Side-chain swaps in an antibody Fv against a Micromonospora acetyltransferase

The target, a predicted GNAT-superfamily acetyltransferase or possibly one domain of it: MSSEEQALVAEELIDSVERGRFELYRDGELVGWLYYTHLKPNRYALRHTEVESSHQHQGVAGAMVRRVFDEIRAREGTITAICPFVVEFLSRTTTYADLIDARHPGYSDRAAAESAQAKTGG

The starting Fv: VH: QVQLQQSGAELVRPGTSVKISCKASGYDFAKHENGWVKQRPGHGLEWIGDIIPAIGDINYNEKFKGKATLTADTSSSTAYMQLSSLTSEDSAVYFCATNYNDVMYWGQGTTLTVSS VL: DIQMTQSSSSFSVSLGDRTTITCKASEDVKKNLAWFQQKPGNAPRLLISGASNLETGVPSRFSGSGSGKDYTLSITSLQTEDVATYYCQQDNSIIITFGGGTKLEIK

Folding the sequences together gives this model.
Amino acid sequence: MSSEEQALVAEELIDSVERGRFELYRDGELVGWLYYTHLKPNRYALRHTEVESSHQHQGVAGAMVRRVFDEIRAREGTITAICPFVVEFLSRTTTYADLIDARHPGYSDRAAAESAQAKTGG
Amino acid sequence: QVQLQQSGAELVRPGTSVKISCKASGYDFAKHENGWVKQRPGHGLEWIGDIIPAIGDINYNEKFKGKATLTADTSSSTAYMQLSSLTSEDSAVYFCATNYNDVMYWGQGTTLTVSS
Amino acid sequence: DIQMTQSSSSFSVSLGDRTTITCKASEDVKKNLAWFQQKPGNAPRLLISGASNLETGVPSRFSGSGSGKDYTLSITSLQTEDVATYYCQQDNSIIITFGGGTKLEIK
């Protein structure tokens, strides 16, 4: 994204507690969402990532995940990595390794995460 | 109020299987850890594993992989543990436990006796 | 696995006295340490969570302290109902482990 495009795009992450998901908005438009489940106060099982179809291939999922991780860190929370995209994201960096829940880290391998979802969803 | 009610005592033969149940009430069963602990007479406590039904997260103590199988039925708020290929070493009291709001609640225990 | 060691398997202590029970972890458990009391025929009862947080309904004569690998449960003014076995437990890893237990008896 060019510097001018970044300057014209207002990006906001909203925690939709009623829907159980974080929502990413760009210029007031919902562009992606990440479903979560609380296991305990401030423990977030990150289950499923979606990007609005017209905004695919624009780095939405990666941008959203970074903002979600920053927000969970600010809440002094932890992550259980269930969503395959989140698992792969965590495998490519150590920046957020401190957020991974010690008791319930979730998957460390994207293929395992994808296989588990295929068994539950078909 | 959180309550965990376990199924009754079991007397079984070696080589068979048994399924112990733990019915939960007073909290959102599916979103919390539902764990199992073994205690043999005169021995300490051994964590077997736990399950969080809402996300399908199951963790086992390596010592119990292949021995214990954890399942849950969210419609009845009941956790289950099946123990297979029973031997005398499996004779113990088994507790279910849940961690709810940073407080651990325990079932009353189920005595399993494996005898020929 | 994180090993939890309670060096004493039993203590005999006089009524009204102070006693301490120690627990050593094989690695830093970052205060993810609980203490349980168990009387014969009963399930364990949570006394202390987070190394030092007294559970609601537990008498104030119980307290917990420690950090890193070394943790202590203290009982002041010992009462007859405190006769029990005491276990430490860590939950700083996927695998939960317990100490071997310390049986407390009254002289």

The site comprised target strand residues, including Thr37 to Lys40, Ala45 and Arg47, along with loop residues Ile82 and Ala102 to Tyr107. Antibody residues are marked HC (heavy chain) or LC (light chain) and numbered sequentially along each chain; unmarked residues are the target's. All structures and binding effects were computed, not measured, and may be mistaken. Each step was built on and compared with the current lead, the best design up to that point.

The first step paired HC D50I with LC N92F and was predicted to be severely damaging. HC Asp50 had formed a salt bridge with Arg103, which isoleucine cannot do, while LC Asn92 in CDR-L3 had only grazed Ala102. The variant could not be placed reliably on the target.

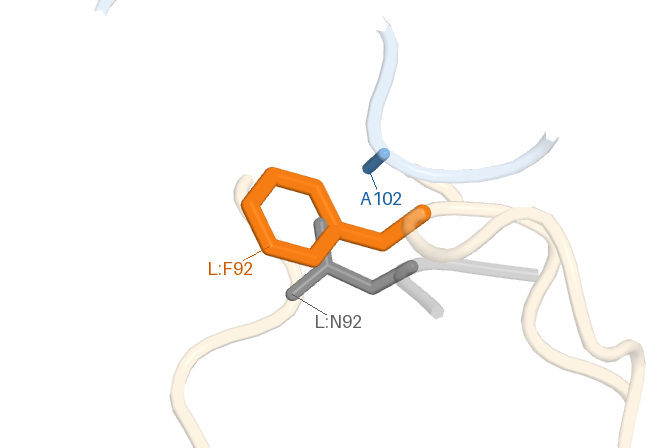
LC N92F near Ala102, overlaid on the earlier pose, with the old side chain gray, the new one orange and target residues blue. Here and below, any dashes link polar atoms that lie close in one sampled model; the text follows the consensus of the predictions, so the two can differ.

HC I52V, in CDR-H2, underperformed in silico. Valine still lay against Leu39 and His104, and HC Ile55 gained contact with Ile82, but HC Glu33 lost its salt bridge to Arg43. The smaller side chain may have filled the space less well.

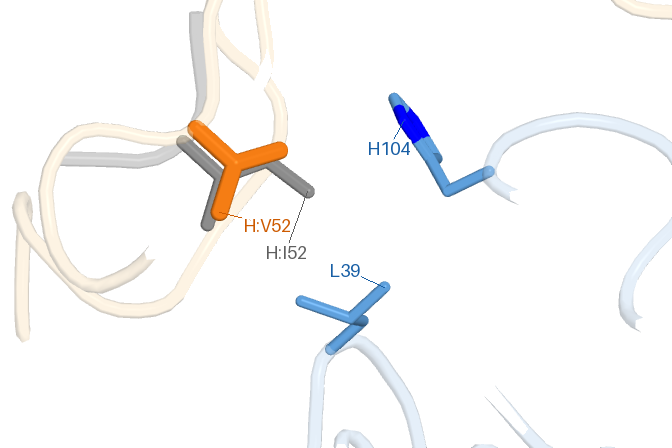
HC I52V with Leu39 and His104.

Together, HC K31L and HC I55V were predicted to be very harmful. HC Lys31 in CDR-H1 had rested on Thr37, and HC Ile55 in CDR-H2 had covered Thr37, Leu39, Ala45 and Arg47. No dependable pose remained, and either swap could have been responsible.

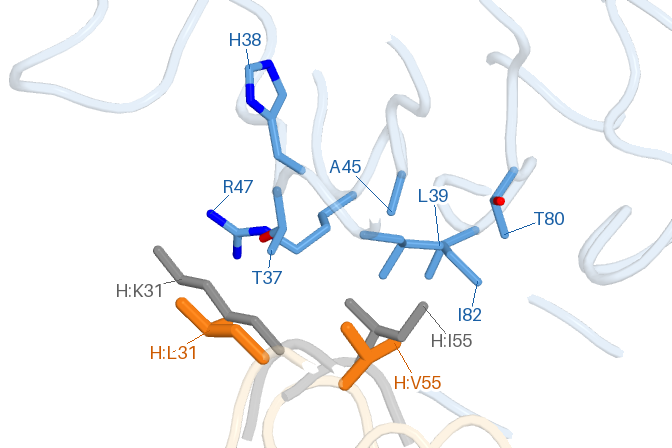
HC K31L and HC I55V, overlaid on the earlier pose, near Thr37, Leu39, Ala45 and Arg47.

HC E33F with HC D50N underperformed badly in silico, yielding no credible binding mode. The swaps removed the carboxylates that had paired with Arg43 and Arg103, along with the hydrogen bond from HC Glu33 to His104.

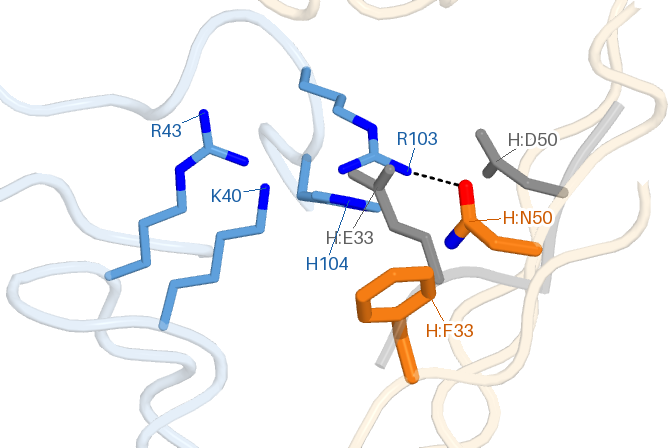
HC E33F and HC D50N with Lys40, Arg43, Arg103 and His104.

On its own, HC D50N was predicted to be highly damaging and left the pose uncertain. Asparagine has nearly the shape of aspartate but no charge, so the negative charge facing Arg103 was probably what mattered. Its removal could also explain both earlier pairs involving this position.

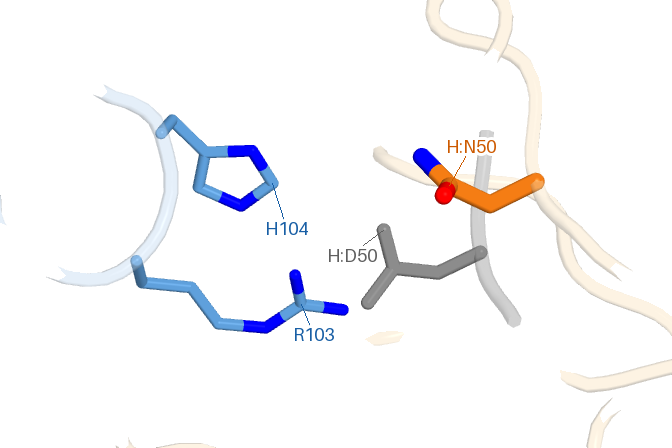
HC D50N with Arg103 and His104.

LC I94W, in CDR-L3, was predicted to be very harmful. LC Ile94 had nestled against Pro105 while its backbone hydrogen-bonded to Ala102 and Arg103. Such bonds need a close approach, which the bulky indole may have prevented; the model settled on no clear pose.

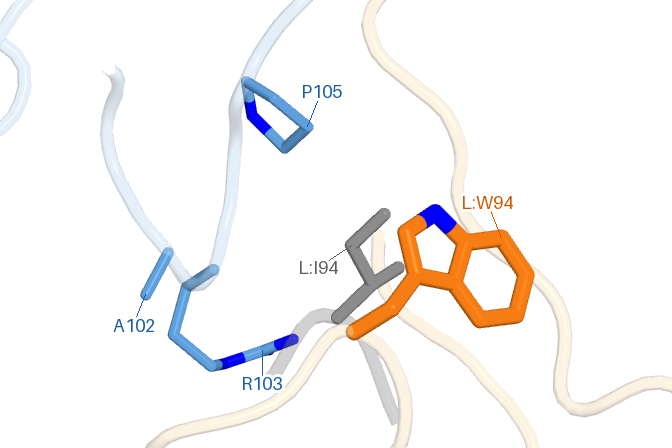
LC I94W, overlaid on the earlier pose, with Ala102, Arg103 and Pro105.

Combining HC I55A with LC I95D was predicted to be severely damaging. Alanine offered little to cover the strand surface beneath HC Ile55, and aspartate put a charge where LC Ile95 had only brushed Arg103. Without a trustworthy pose, their effects could not be separated.

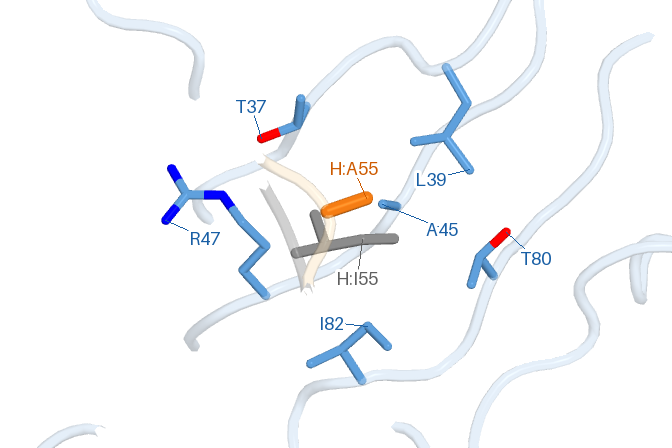
HC I55A, overlaid on the earlier pose, with Thr37, Leu39, Ala45, Arg47 and Ile82.

HC N99Y with LC S93L underperformed heavily in silico. HC Asn99 in CDR-H3 had just reached Lys40, and the backbone of LC Ser93 had hydrogen-bonded to Arg103. Both replacements were larger, so crowding was plausible, but there was no reliable complex to inspect.

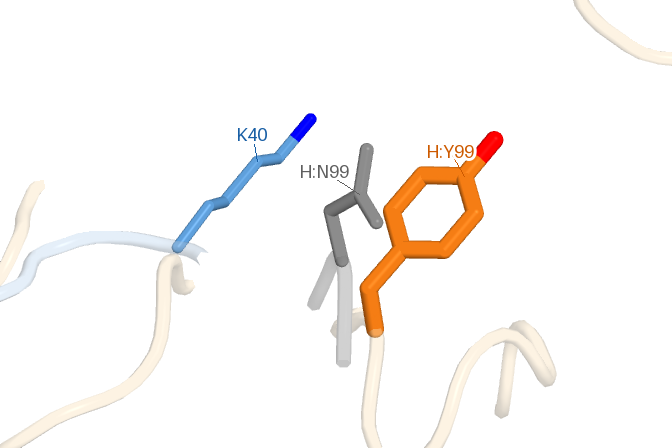
HC N99Y, overlaid on the earlier pose, near Lys40.

HC M104W, in CDR-H3, was predicted to be advantageous and became the current lead. Neither methionine nor tryptophan touched the target consistently. HC Asn99 gained a hydrogen bond to Lys40, while the links from HC Glu33 to Arg43, HC Asn59 to His104 and LC Ser93 to Arg103 disappeared. These contacts did not explain the gain, though tryptophan may have supported the loop from within.

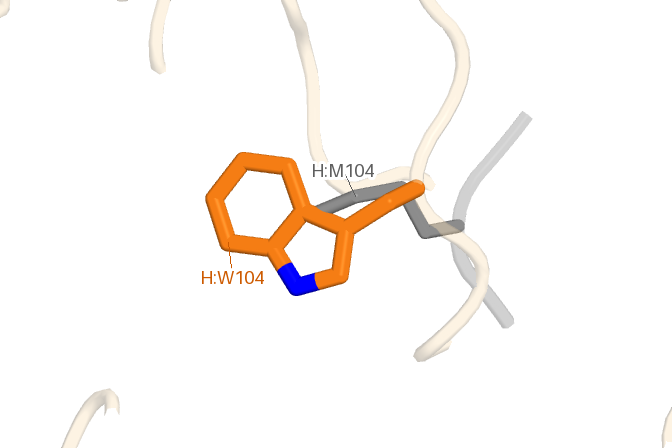
HC M104W, with no target residue close enough to be drawn.

HC D57Y with LC N92H outperformed the current lead in silico, and both were carried forward. HC Asp57 in CDR-H2 had hydrogen-bonded to His104. Tyrosine spread across Ile82, His104, Gly106 and Tyr107 and hydrogen-bonded to the Gly106 backbone, a natural use for a broad ring with a polar tip. HC Asp50 also gained a hydrogen bond to His104. LC His92 merely skimmed Ala102 and Arg103, though this step could not apportion credit.

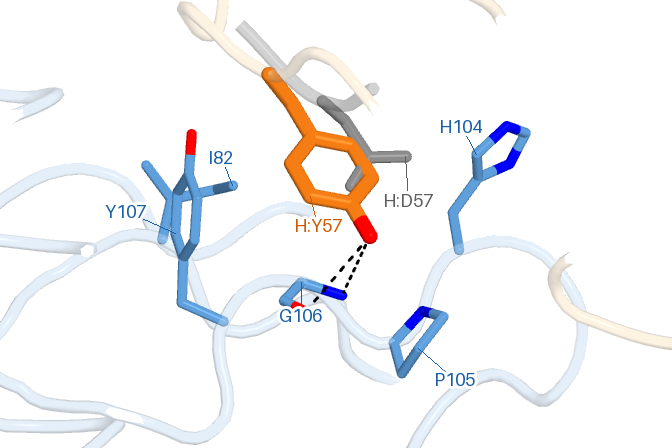
HC D57Y with Ile82 and His104 to Tyr107.

HC H32N, in CDR-H1, was predicted to be harmless but no improvement, and was not kept. Neither side chain held a lasting contact with the target. Neighboring HC Lys31 regained contact with Thr37, to no evident benefit.

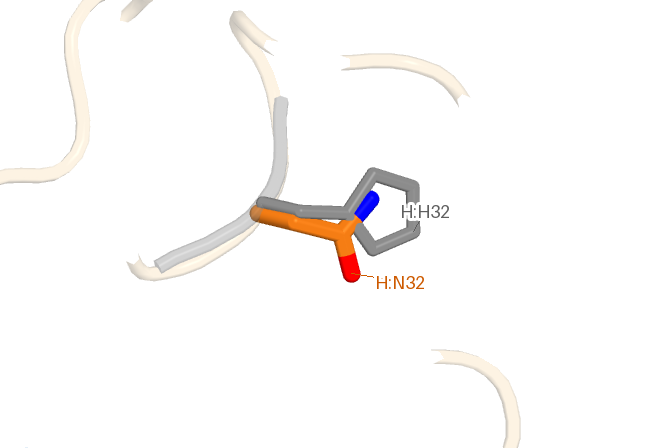
HC H32N, with no target residue within drawing range.

HC N99E with LC D91Q was predicted to be harmful. Glutamate turned the hydrogen bond to Lys40 into a salt bridge, and LC Gln91 stayed at the fringe of Arg103, as aspartate had. However, the hydrogen bonds from HC Asp50 to His104 and from LC Ile94 to the Ala102 backbone were lost. An attractive new charge pair did not guarantee a better interface.

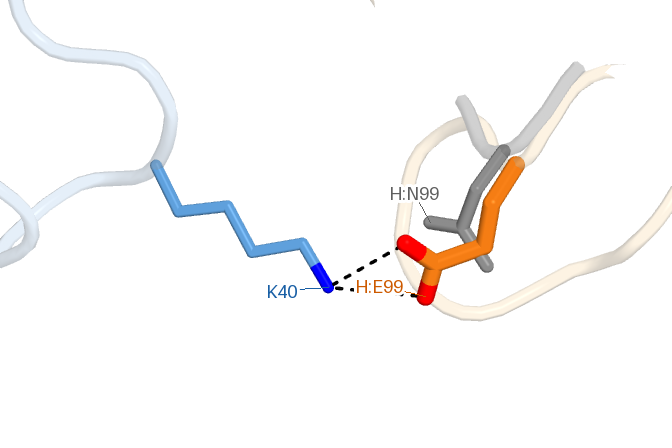
HC N99E with Lys40.

HC I55L with LC H92S was predicted to be helpful, and the pair entered the current lead. HC Leu55 kept contact with Ala45, Arg47 and Ile82 but released Thr37 and Leu39, and the HC Gly56 backbone lost a hydrogen bond to Tyr107. LC Ser92 remained peripheral to Ala102 and Arg103. The shrinking contacts did not account for the gain.

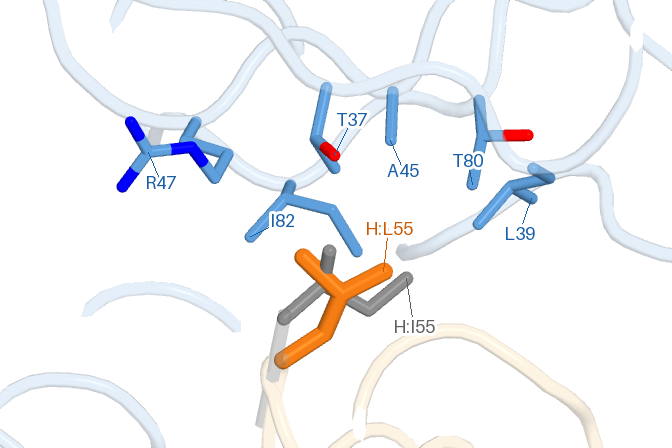
HC I55L with Thr37, Leu39, Ala45, Arg47 and Ile82.

HC E33P with HC D102S underperformed by a wide margin in silico. HC Glu33 by then paired with Arg103, and HC Asp102 in CDR-H3 with Lys40. Proline still touched His104, but both salt bridges vanished, as did the HC Asn99 hydrogen bond to Lys40. Contacts regained at Leu39 and Arg103 apparently could not make up for the missing charges.

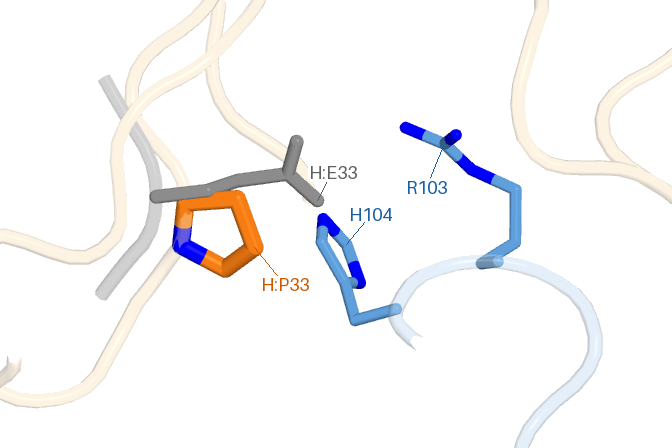
HC E33P with Arg103 and His104.

HC Y57E was predicted to be strongly damaging. Glutamate hydrogen-bonded to His104 and the Gly106 backbone but no longer lay against Ile82, Gly106 or Tyr107, and HC Asp50 lost its bond to His104. Together with the original aspartate, this suggested that the ring's broad coverage mattered more than hydrogen bonding alone.

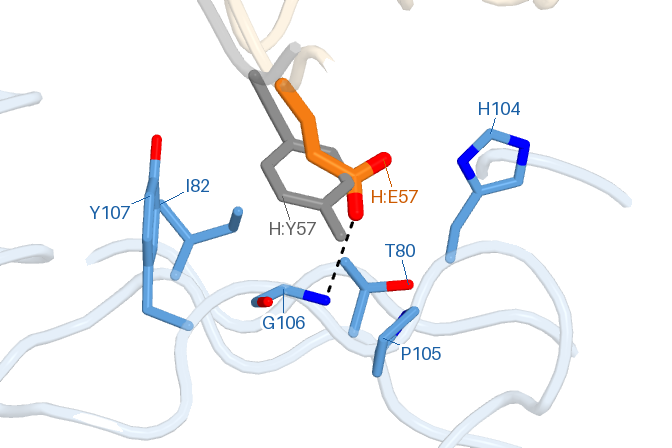
HC Y57E with Ile82 and His104 to Tyr107.

HC N99R was predicted to be very harmful. In place of the hydrogen bond to Lys40, arginine set a positive charge beside that lysine. Repulsion, perhaps compounded by bulk, probably outweighed the renewed contact between HC Leu55 and Leu39.

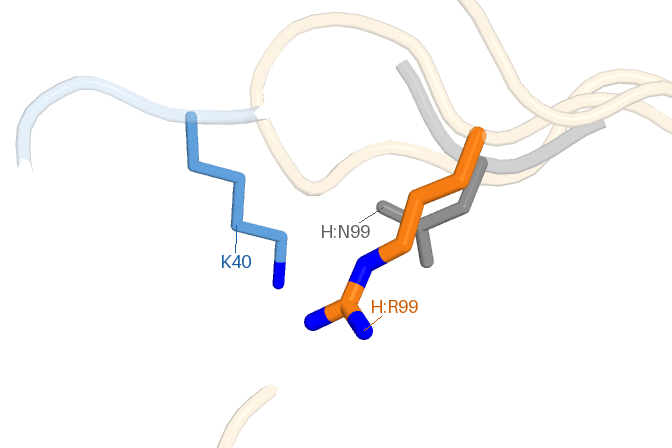
HC N99R with Lys40.

HC L55I with LC D91S underperformed in silico. Isoleucine recovered Thr37 and Leu39, and LC Ser91 remained marginal to Arg103, but HC Asn99 lost its bond to Lys40. Both pairs that removed LC Asp91 fared worse, hinting that its charge helped near Arg103, although it was never swapped alone.

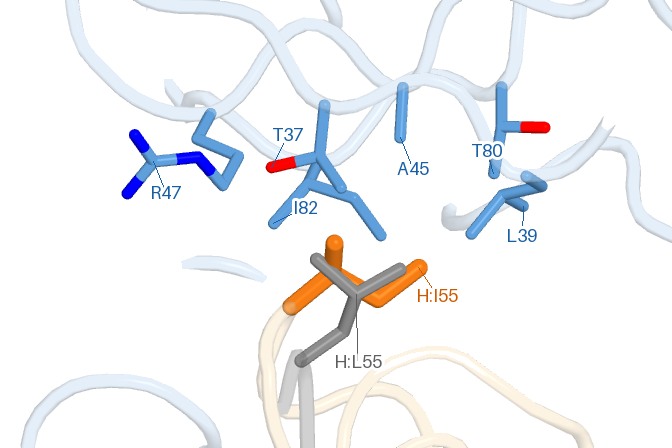
HC L55I with Thr37, Leu39, Ala45, Arg47 and Ile82.

The best design carried HC I55L, HC D57Y, HC M104W and LC N92S. It had a confidently modelled interface and far outperformed the starting Fv in silico.

Its sequence: VH: QVQLQQSGAELVRPGTSVKISCKASGYDFAKHENGWVKQRPGHGLEWIGDIIPALGYINYNEKFKGKATLTADTSSSTAYMQLSSLTSEDSAVYFCATNYNDVWYWGQGTTLTVSS VL: DIQMTQSSSSFSVSLGDRTTITCKASEDVKKNLAWFQQKPGNAPRLLISGASNLETGVPSRFSGSGSGKDYTLSITSLQTEDVATYYCQQDSSIIITFGGGTKLEIK

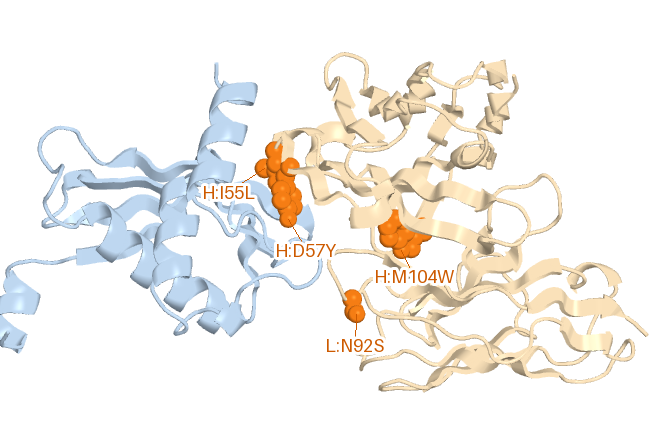
The whole complex, with the target pale blue, the Fv pale orange and side chains that differ from the start as orange spheres.

For this target, the predictions favored acidic partners for its basic residues: HC Asp50 above all, joined by HC Glu33 at Arg103, and HC Asp102 at Lys40 with neutral HC Asn99 alongside. They favored tyrosine at HC 57 over Ile82 and the His104 loop, isoleucine at HC 52 against Leu39 and His104, and a sizeable aliphatic residue at HC 55, where leucine did best in combination with LC Ser92. LC Ile94 and LC Ile96 fitted the Ala102 to Pro105 stretch, and tryptophan at HC 104 helped without steady target contact. The changes to avoid, by these predictions, were neutralizing HC Asp50, placing positive charge beside Lys40, trading the HC 57 ring for an acid, trimming HC Ile52 and putting a bulky ring at LC 94.